# A nanobody against a DUF6894 family protein

The target is a DUF6894 family protein from Mesorhizobium.

Target sequence: MTGTQRHRKAFWSSSKPKGHSMSRYYFDTHDGVEPFRDDVGLDIETLEHVRRAAIEALPDMAREDLPDGEERTFRVSVRDEQGGVIFVAELAFRSGWLSGKTG

Starting nanobody, numbered sequentially along the chain: QVQLQESGGGLVQAGGSLRLSCAASGTIFSRNLNGWYRQAPGKERELVASIHSNGNTLYADSVKGRFTISRDNAKNTVYLQMNSLKPEDTAVYYCAVLVILDEETLAFEHYWGQGTQVTVSS

The predicted pose of the binder on its target:
Amino acid sequence: MTGTQRHRKAFWSSSKPKGHSMSRYYFDTHDGVEPFRDDVGLDIETLEHVRRAAIEALPDMAREDLPDGEERTFRVSVRDEQGGVIFVAELAFRSGWLSGKTG
Amino acid sequence: QVQLQESGGGLVQAGGSLRLSCAASGTIFSRNLNGWYRQAPGKERELVASIHSNGNTLYADSVKGRFTISRDNAKNTVYLQMNSLKPEDTAVYYCAVLVILDEETLAFEHYWGQGTQVTVSS
Repeated sequence: MTGTQRHRKAFWSSSKPKGHSMSRYYFDTHDGVEPFRDDVGLDIETLEHVRRAAIEALPDMAREDLPDGEERTFRVSVRDEQGGVIFVAELAFRSGWLSGKTG
Repeated sequence: QVQLQESGGGLVQAGGSLRLSCAASGTIFSRNLNGWYRQAPGKERELVASIHSNGNTLYADSVKGRFTISRDNAKNTVYLQMNSLKPEDTAVYYCAVLVILDEETLAFEHYWGQGTQVTVSS
């Protein structure tokens, strides 16, 4: 999987950090086929940056393994150091032919 | 199923205060994230504040220092204290809860309240 680029333009670049200096967050994913549990984590300063990192994982998963069926769902779940899920997101792929072919 | 009921909205003059409540009923999972959202006419719904089960909070920049989110777990109720209200805070305010449905697939669902109108007159 191509990694998240921490130097990429941040959605929150104009925002002042509000939270604790640094905390560790764990980014569990599911690519529509298999889960992946993140046991390493990332140290991040703000919840706004946590959200951005989580959301960016979704297109990264899709780019690595293009959907090969008509439907696929990519998901990310962020855990804090106490194991609590604090953020989730999904990217749903759906496709179909527009002609009148029916099963 | 989770059902959410907002209350506490109304008409208030600029500089005033309101306290919104969101009572939850039905099957409620302990792993959840509660939030307040708002939508003004012609605008997209935006997050106002959220509170995690570990107590951490997040606020939109436009409400920081004026709004406080809090949670009473014994009553299954989340509150939004809104102080120093401005006309631009006028919107329908929605309570939401995010529930984890399946830890393996990471499936989740949002449940929304019906909304409560907040109108701040100048």

All structures and binding outcomes here are computed predictions, and none was tested by experiment.

## CDR1 and CDR2

The first variant was R31→N + L58→I. The nanobody's R31, in CDR1, had no steady contact, while L58, in CDR2, lay against target L47. The pair was predicted to strengthen binding and became the running best. I58 still met L47 and N31 made no firm contact, so the contacts did not explain the gain.

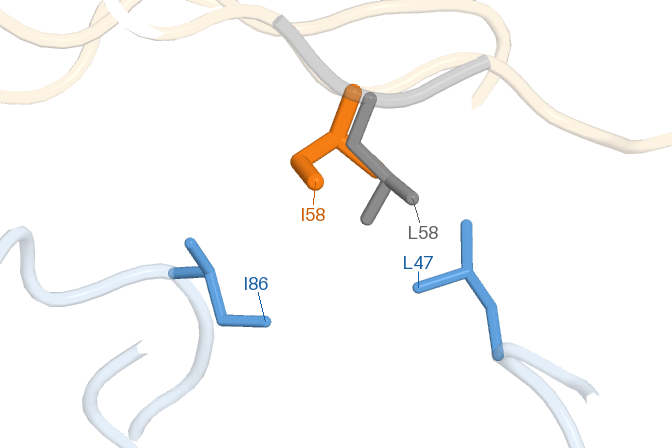
L58→I near target L47 and I86, with the old binder laid onto the new pose; in close-ups, old side chains are gray, new ones orange and target residues blue. These views use one predicted model apiece and draw its polar contacts as dashes; only those that persist from model to model count as bonds in the text.

H52→N replaced a CDR2 histidine that rested on target G84 and V85. Predicted binding strengthened greatly, and the change was kept. N52 hydrogen-bonded to target D80 and the V85 backbone, and nanobody N54 now reached target Q82. A small amide probably suited this loop because it could serve both a carboxylate and the main chain.

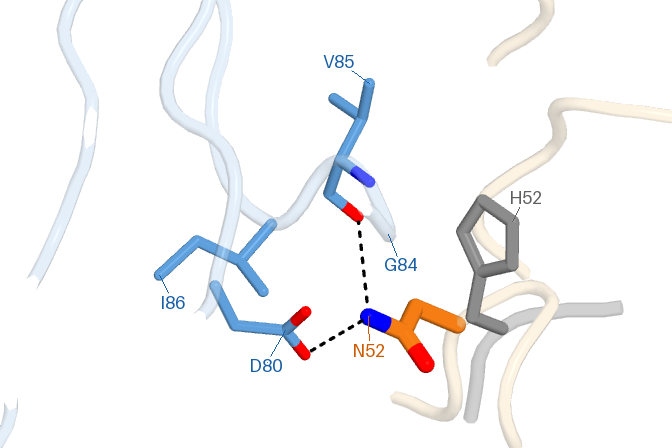
H52→N beside target D80, G84, V85 and I86.

## CDR3 and its neighbors on the target's strands

In L33→V + L106→K + F108→L, CDR1's L33 had touched target I86. In CDR3, L106 had covered target D28 to H30 and R75 to S77, and F108 had lain across V88, A89 and E90. The variant was predicted to weaken binding severely and was dropped. It had no reliable docked position. Shrinking two hydrophobic side chains and charging another could each have contributed.

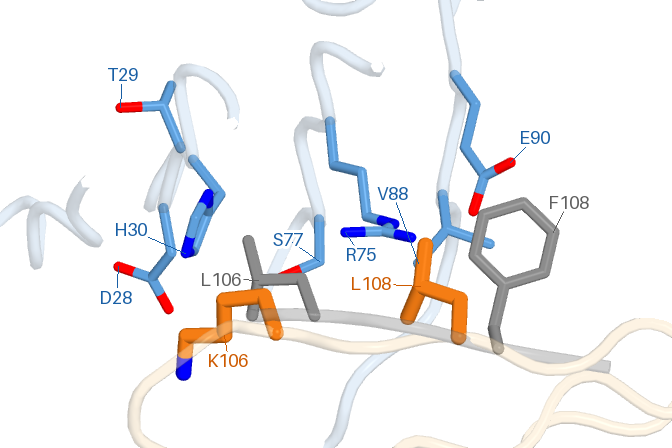
L106→K + F108→L with target D28, H30, R75, V88 and E90.

T105→A altered a CDR3 residue whose backbone hydrogen-bonded to target R75. This was predicted to weaken binding, so threonine stayed. The bond survived, but neighboring E104 lost its contact with target P35, suggesting that the branched threonine helped shape the loop.

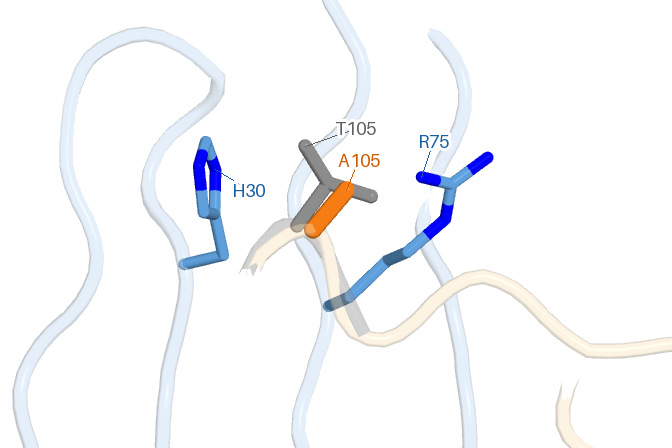
T105→A near target H30 and R75.

Next came L98→P + F108→M, at two CDR3 residues that both leaned on target V88. Predicted binding became much weaker, and both changes were discarded. The model could not place this nanobody with confidence. Proline may have distorted the base of the loop, although the loss of the aromatic ring could also have mattered.

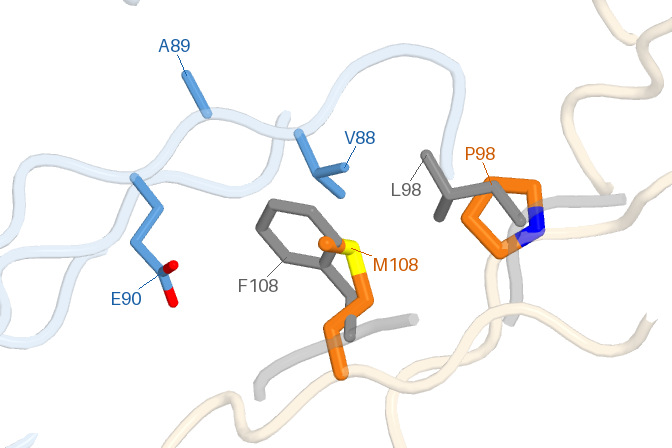
L98→P + F108→M near target V88, A89 and E90.

N52→L + E104→S + L106→E changed the residue bonded to target D80 and V85, the one touching P35, and the leucine between D28 and R75. A large loss of binding was predicted, leaving the running best as it was. No dependable complex emerged. Leucine could not supply an amide's hydrogen bonds, and E106 may have been repelled by target D28.

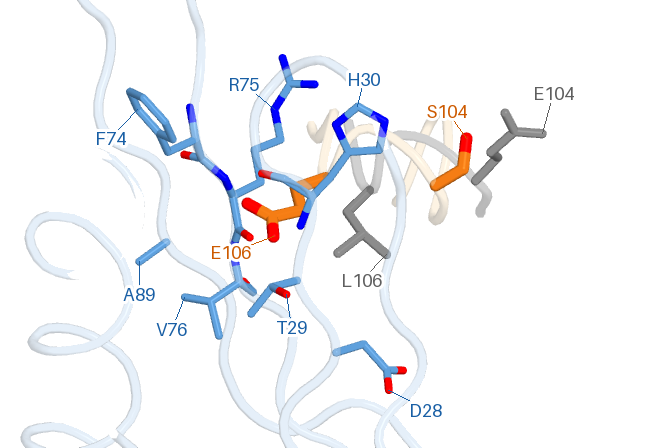
E104→S + L106→E near target D28, H30 and R75, with the variant laid onto the earlier design's pose.

The variant I58→F + I100→Q + L106→F + A107→R altered the contact with target L47 and the leucine beside D28, along with I100, which grazed target V85 and V88, and A107, which grazed R75. It was predicted to weaken binding sharply and was set aside. Its placement was too uncertain to identify a cause, though an arginine near target R75 risked repulsion.

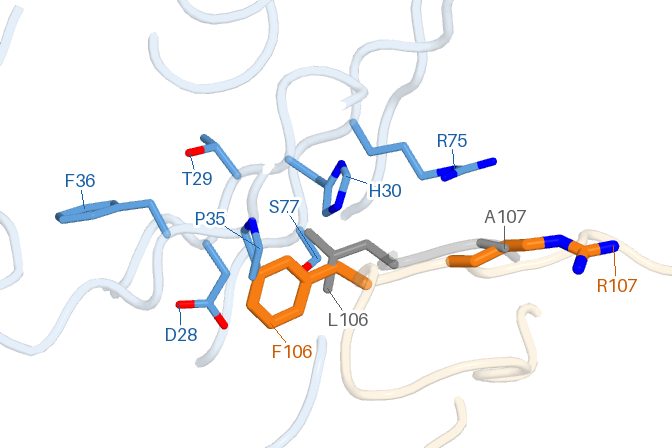
L106→F + A107→R near target D28, H30, P35 and R75.

## Both flanks of the interface

In N31→D + L33→G + N52→G + L106→F, the first three residues had faced target V85, I86 and D80, with N31 only brushing V85; L106 had occupied the strand patch around D28. Predicted binding weakened greatly, and the variant was rejected. F106 kept most of leucine's contacts, but positions 31, 33 and 52 held none steadily. Nanobody N54, N56 and E104 also lost their hold on target Q82, D80 and P35. Stripping side chains from CDR1 and CDR2 probably did much of the damage.

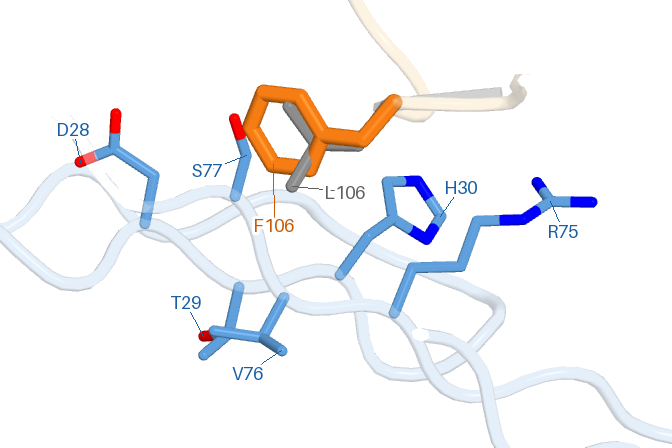
L106→F among target D28, T29, H30, R75 and S77.

S30→G + N34→M + V99→I + H110→I involved CDR1 and CDR3 residues with no steady target contact. Together they were predicted to strengthen binding, giving a new running best. None of the replacements engaged the target, but nanobody N31 now packed against target G84 and hydrogen-bonded to the backbone of G83 and V85. The changes may have repositioned CDR1 indirectly, though none could be credited alone.

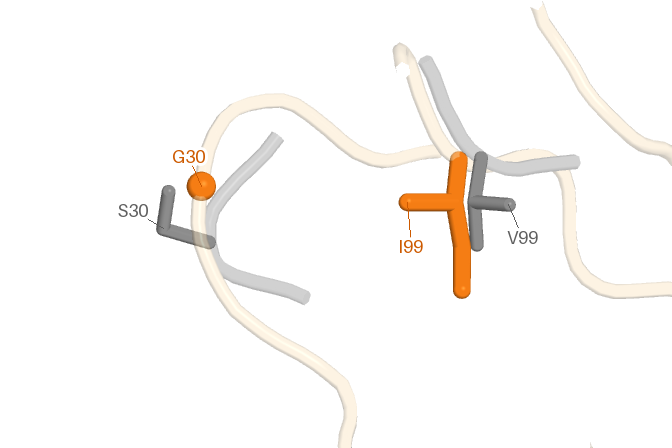
S30→G + V99→I, with no target residue close enough to be drawn.

Before N54→E + L98→F + I100→L + L106→Y, N54 had touched target Q82 and bonded to its backbone, L98 and I100 had met V88 and V85, and L106 had spanned the D28 and R75 strands. The model predicted far weaker binding, and the set was dropped. E54 lacked the backbone bond, L100 left V85, Y106 lost H30, R75 and V76, and nanobody T105 lost its bond to R75. Despite some new contacts elsewhere, the larger rings may have unseated CDR3.

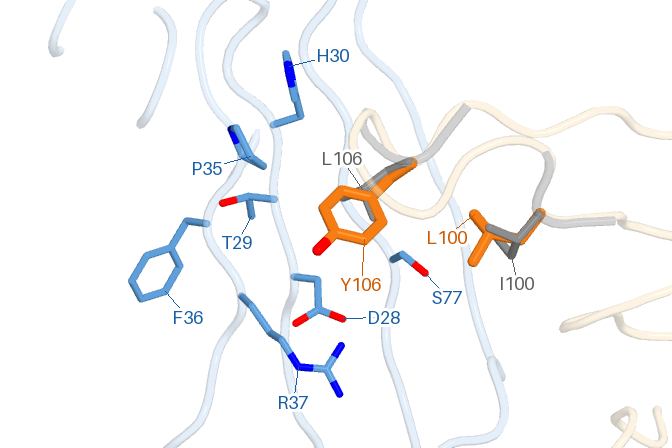
I100→L + L106→Y near target D28, H30, P35 and S77.

F108→M, on its own, replaced the ring lying over target V88, A89 and E90. It was predicted to weaken binding, and phenylalanine was retained. Methionine reached V88 and E90 but missed A89. A flat ring apparently covered this stretch of strand better than a flexible chain of similar hydrophobicity.

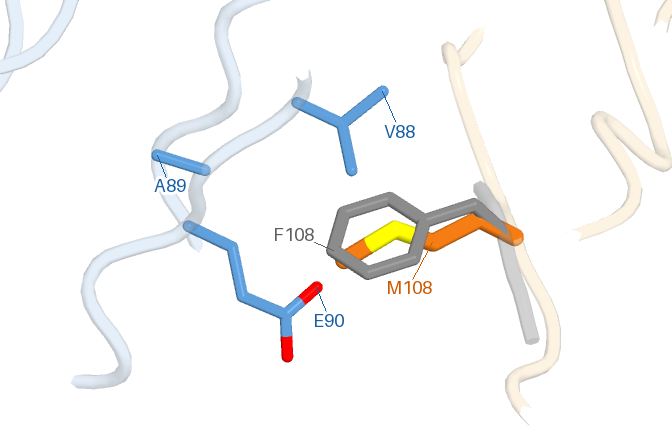
F108→M over target V88, A89 and E90.

## The D80 loop and the adjoining strand

In N52→R + N56→Y + L98→G + I100→L, both asparagines had hydrogen-bonded to target D80, while L98 and I100 had covered V88 and V85. Binding was predicted to weaken markedly, so nothing was carried forward. R52 formed a salt bridge with D80, but Y56 only rested on Q82, G98 lost V88, and L100 scarcely reached V85. Nanobody N31 also let go of the target loop. The salt bridge seemingly could not offset these losses.

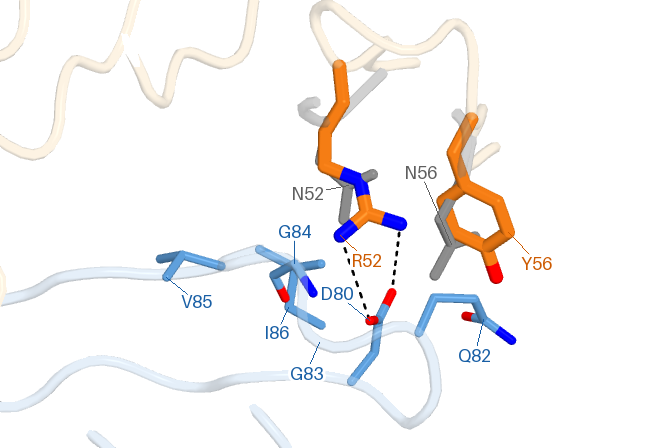
N52→R + N56→Y beside target D80, Q82, G84 and V85.

N54→V + L98→V + I100→F changed the residues on target Q82, V88 and V85, respectively. This combination was predicted to strengthen binding and became the running best. V54 gave up a backbone bond but packed against Q82 and G84, V98 kept V88, and F100 spread across S77, V85 and V88. Nanobody N52 and N56 gained bonds to the target's G84 backbone and Q82, and T105 met H30. Broader hydrophobic coverage was a plausible reason, with credit belonging to the set.

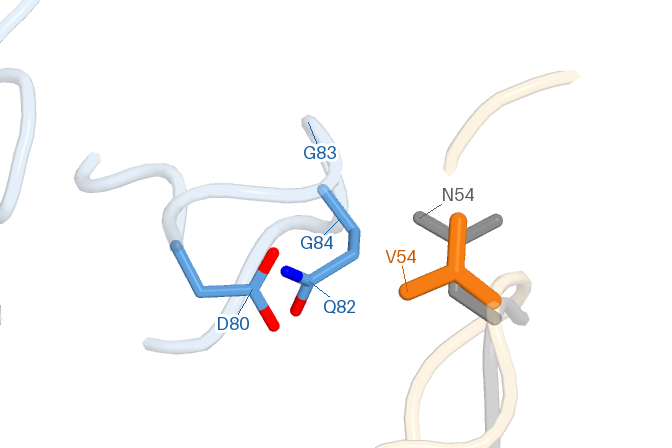
N54→V near target D80, Q82, G83 and G84.

## The patch around D28, H30 and P35

T105→S + L106→D replaced the threonine on target H30 and the leucine touching D28, T29, H30, R75 and S77. Much weaker binding was predicted, and the pair was discarded. S105 had no steady partner, D106 touched only H30 and P35, and nanobody E104 lost P35. The tip of CDR3 appeared to have slipped from its patch.

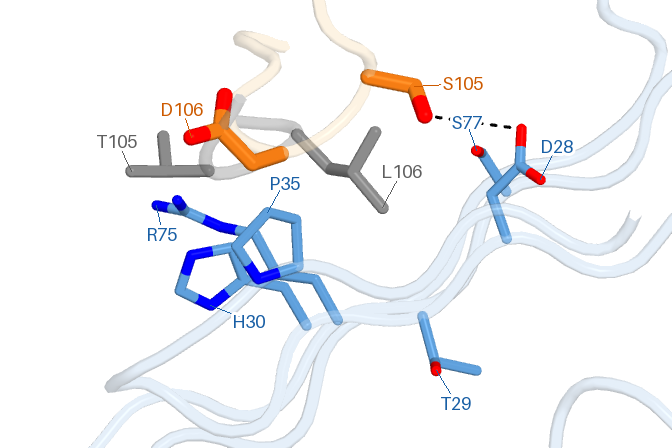
T105→S + L106→D near target D28, H30, P35 and R75.

L106→D then altered that same leucine alone. It too was predicted to weaken binding greatly and was not kept. The aspartate sat close to the like charge of target D28, while nanobody E104 and N31 lost their packing on P35 and G84. Repulsion and lost nonpolar surface probably combined, and the T105 change was not needed for a large loss.

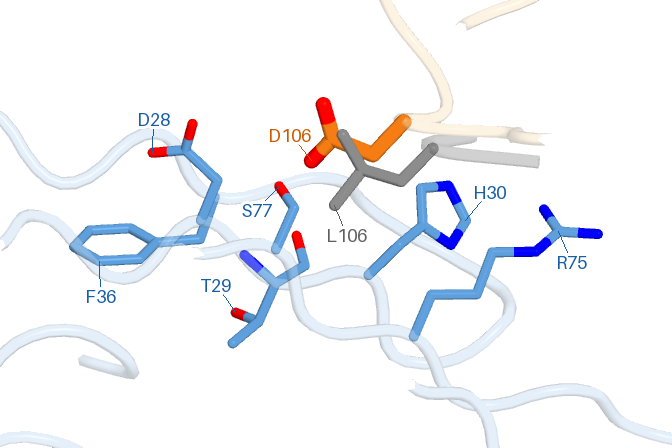
L106→D near target D28, H30, R75 and S77.

E104→Y exchanged the glutamate that lay against target P35. Predicted binding was essentially unchanged, and the running best kept E104. Tyrosine also packed on P35, suggesting that this contact depended little on charge.

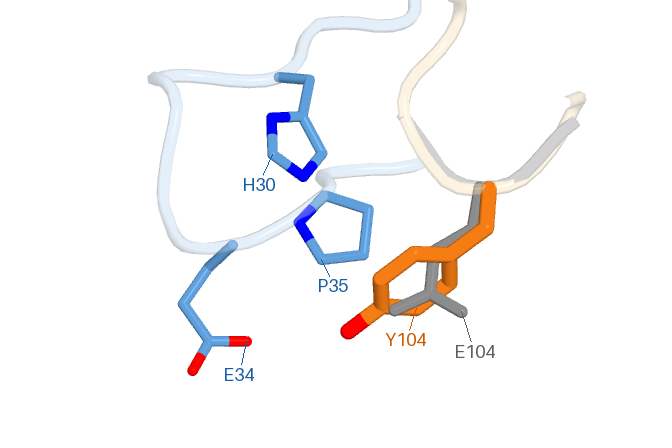
E104→Y near target H30, E34 and P35.

In V54→I + L106→S, the valine had covered target Q82 and G84, and the leucine its patch from D28 to S77. The pair was predicted to weaken binding substantially and was dropped. S106 reached only R75, I54 lost G84, and nanobody N31 lost its loop contacts. Serine was probably too small and polar to fill the patch, although the effect of I54 could not be separated.

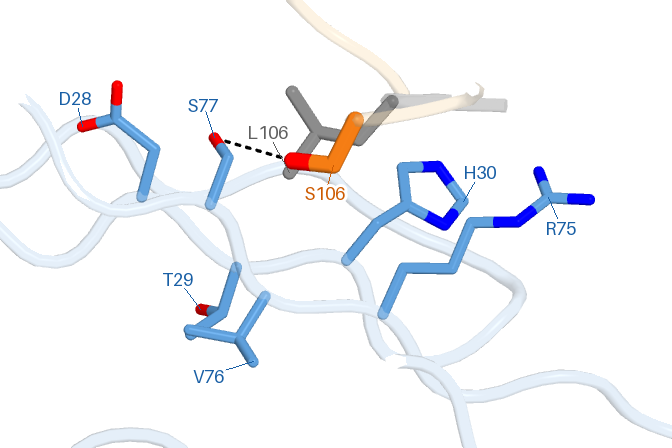
L106→S among target D28, H30, R75 and S77.

N31→R + F108→N replaced the asparagine bonded to the target's G83 and V85 backbone and the ring across V88 to E90. Predicted binding weakened greatly, and the running best stood. The nanobody docked differently, with R31 at target V33 and P35, and N108 bonded to target D28 and R37. Removing anchors on both flanks probably released it from its former position.

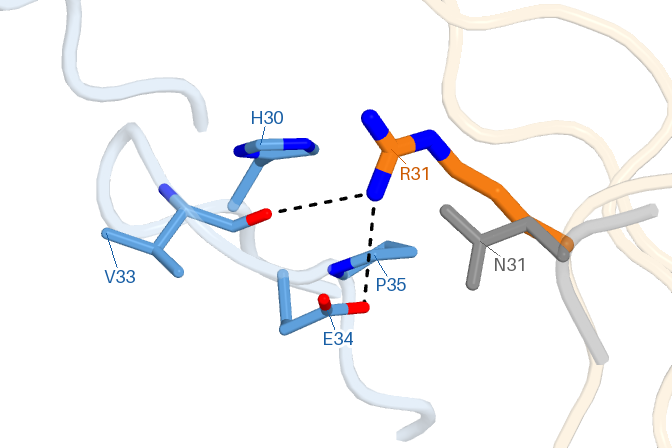
N31→R near target H30, V33, E34 and P35, with the old binder laid onto the new pose.

## What the target favors

The best design overall carried R31→N + L58→I, H52→N, S30→G + N34→M + V99→I + H110→I, and N54→V + L98→V + I100→F. It was predicted to bind far more strongly than the starting nanobody, with a confidently modelled interface.

Final sequence: QVQLQESGGGLVQAGGSLRLSCAASGTIFGNNLMGWYRQAPGKERELVASINSVGNTIYADSVKGRFTISRDNAKNTVYLQMNSLKPEDTAVYYCAVVIFLDEETLAFEIYWGQGTQVTVSS

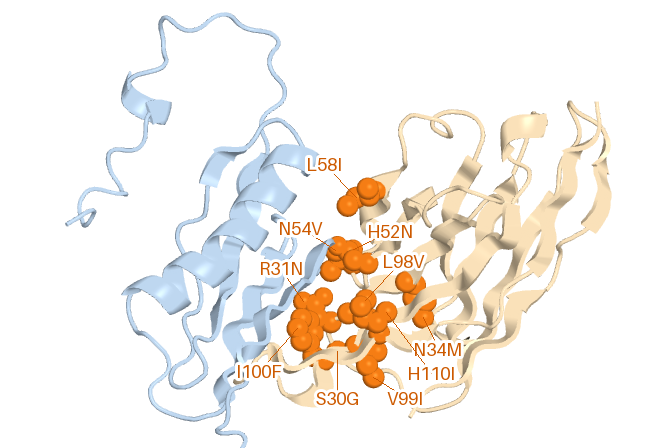
The whole final complex, with the target pale blue, the binder pale orange and side chains that differ from the start as orange spheres.

On the target's D80 to V85 loop, the predictions favored small amides: nanobody N31, N52 and N56 supplied hydrogen bonds to D80, Q82 and the backbone. N52 had the clearest support, because it was introduced alone.

On the strands, they favored well-fitted hydrophobic side chains. Nanobody L106 covered the patch between target D28 and R75, and every variant replacing it was predicted to bind far more weakly, although only aspartate was tried alone. F108 suited target V88 to E90 better than methionine. Nanobody V98 and F100 covered the area around target V88, L33 and I58 met I86 and L47, and V54 rested on the loop. Threonine was preferred to alanine at nanobody position 105, while 104 tolerated tyrosine.

The predictions argued against a negative charge beside target D28, against losing the ring at nanobody position 108 and, less directly, against glycine or proline at 98 or any replacement of the loop-binding asparagines.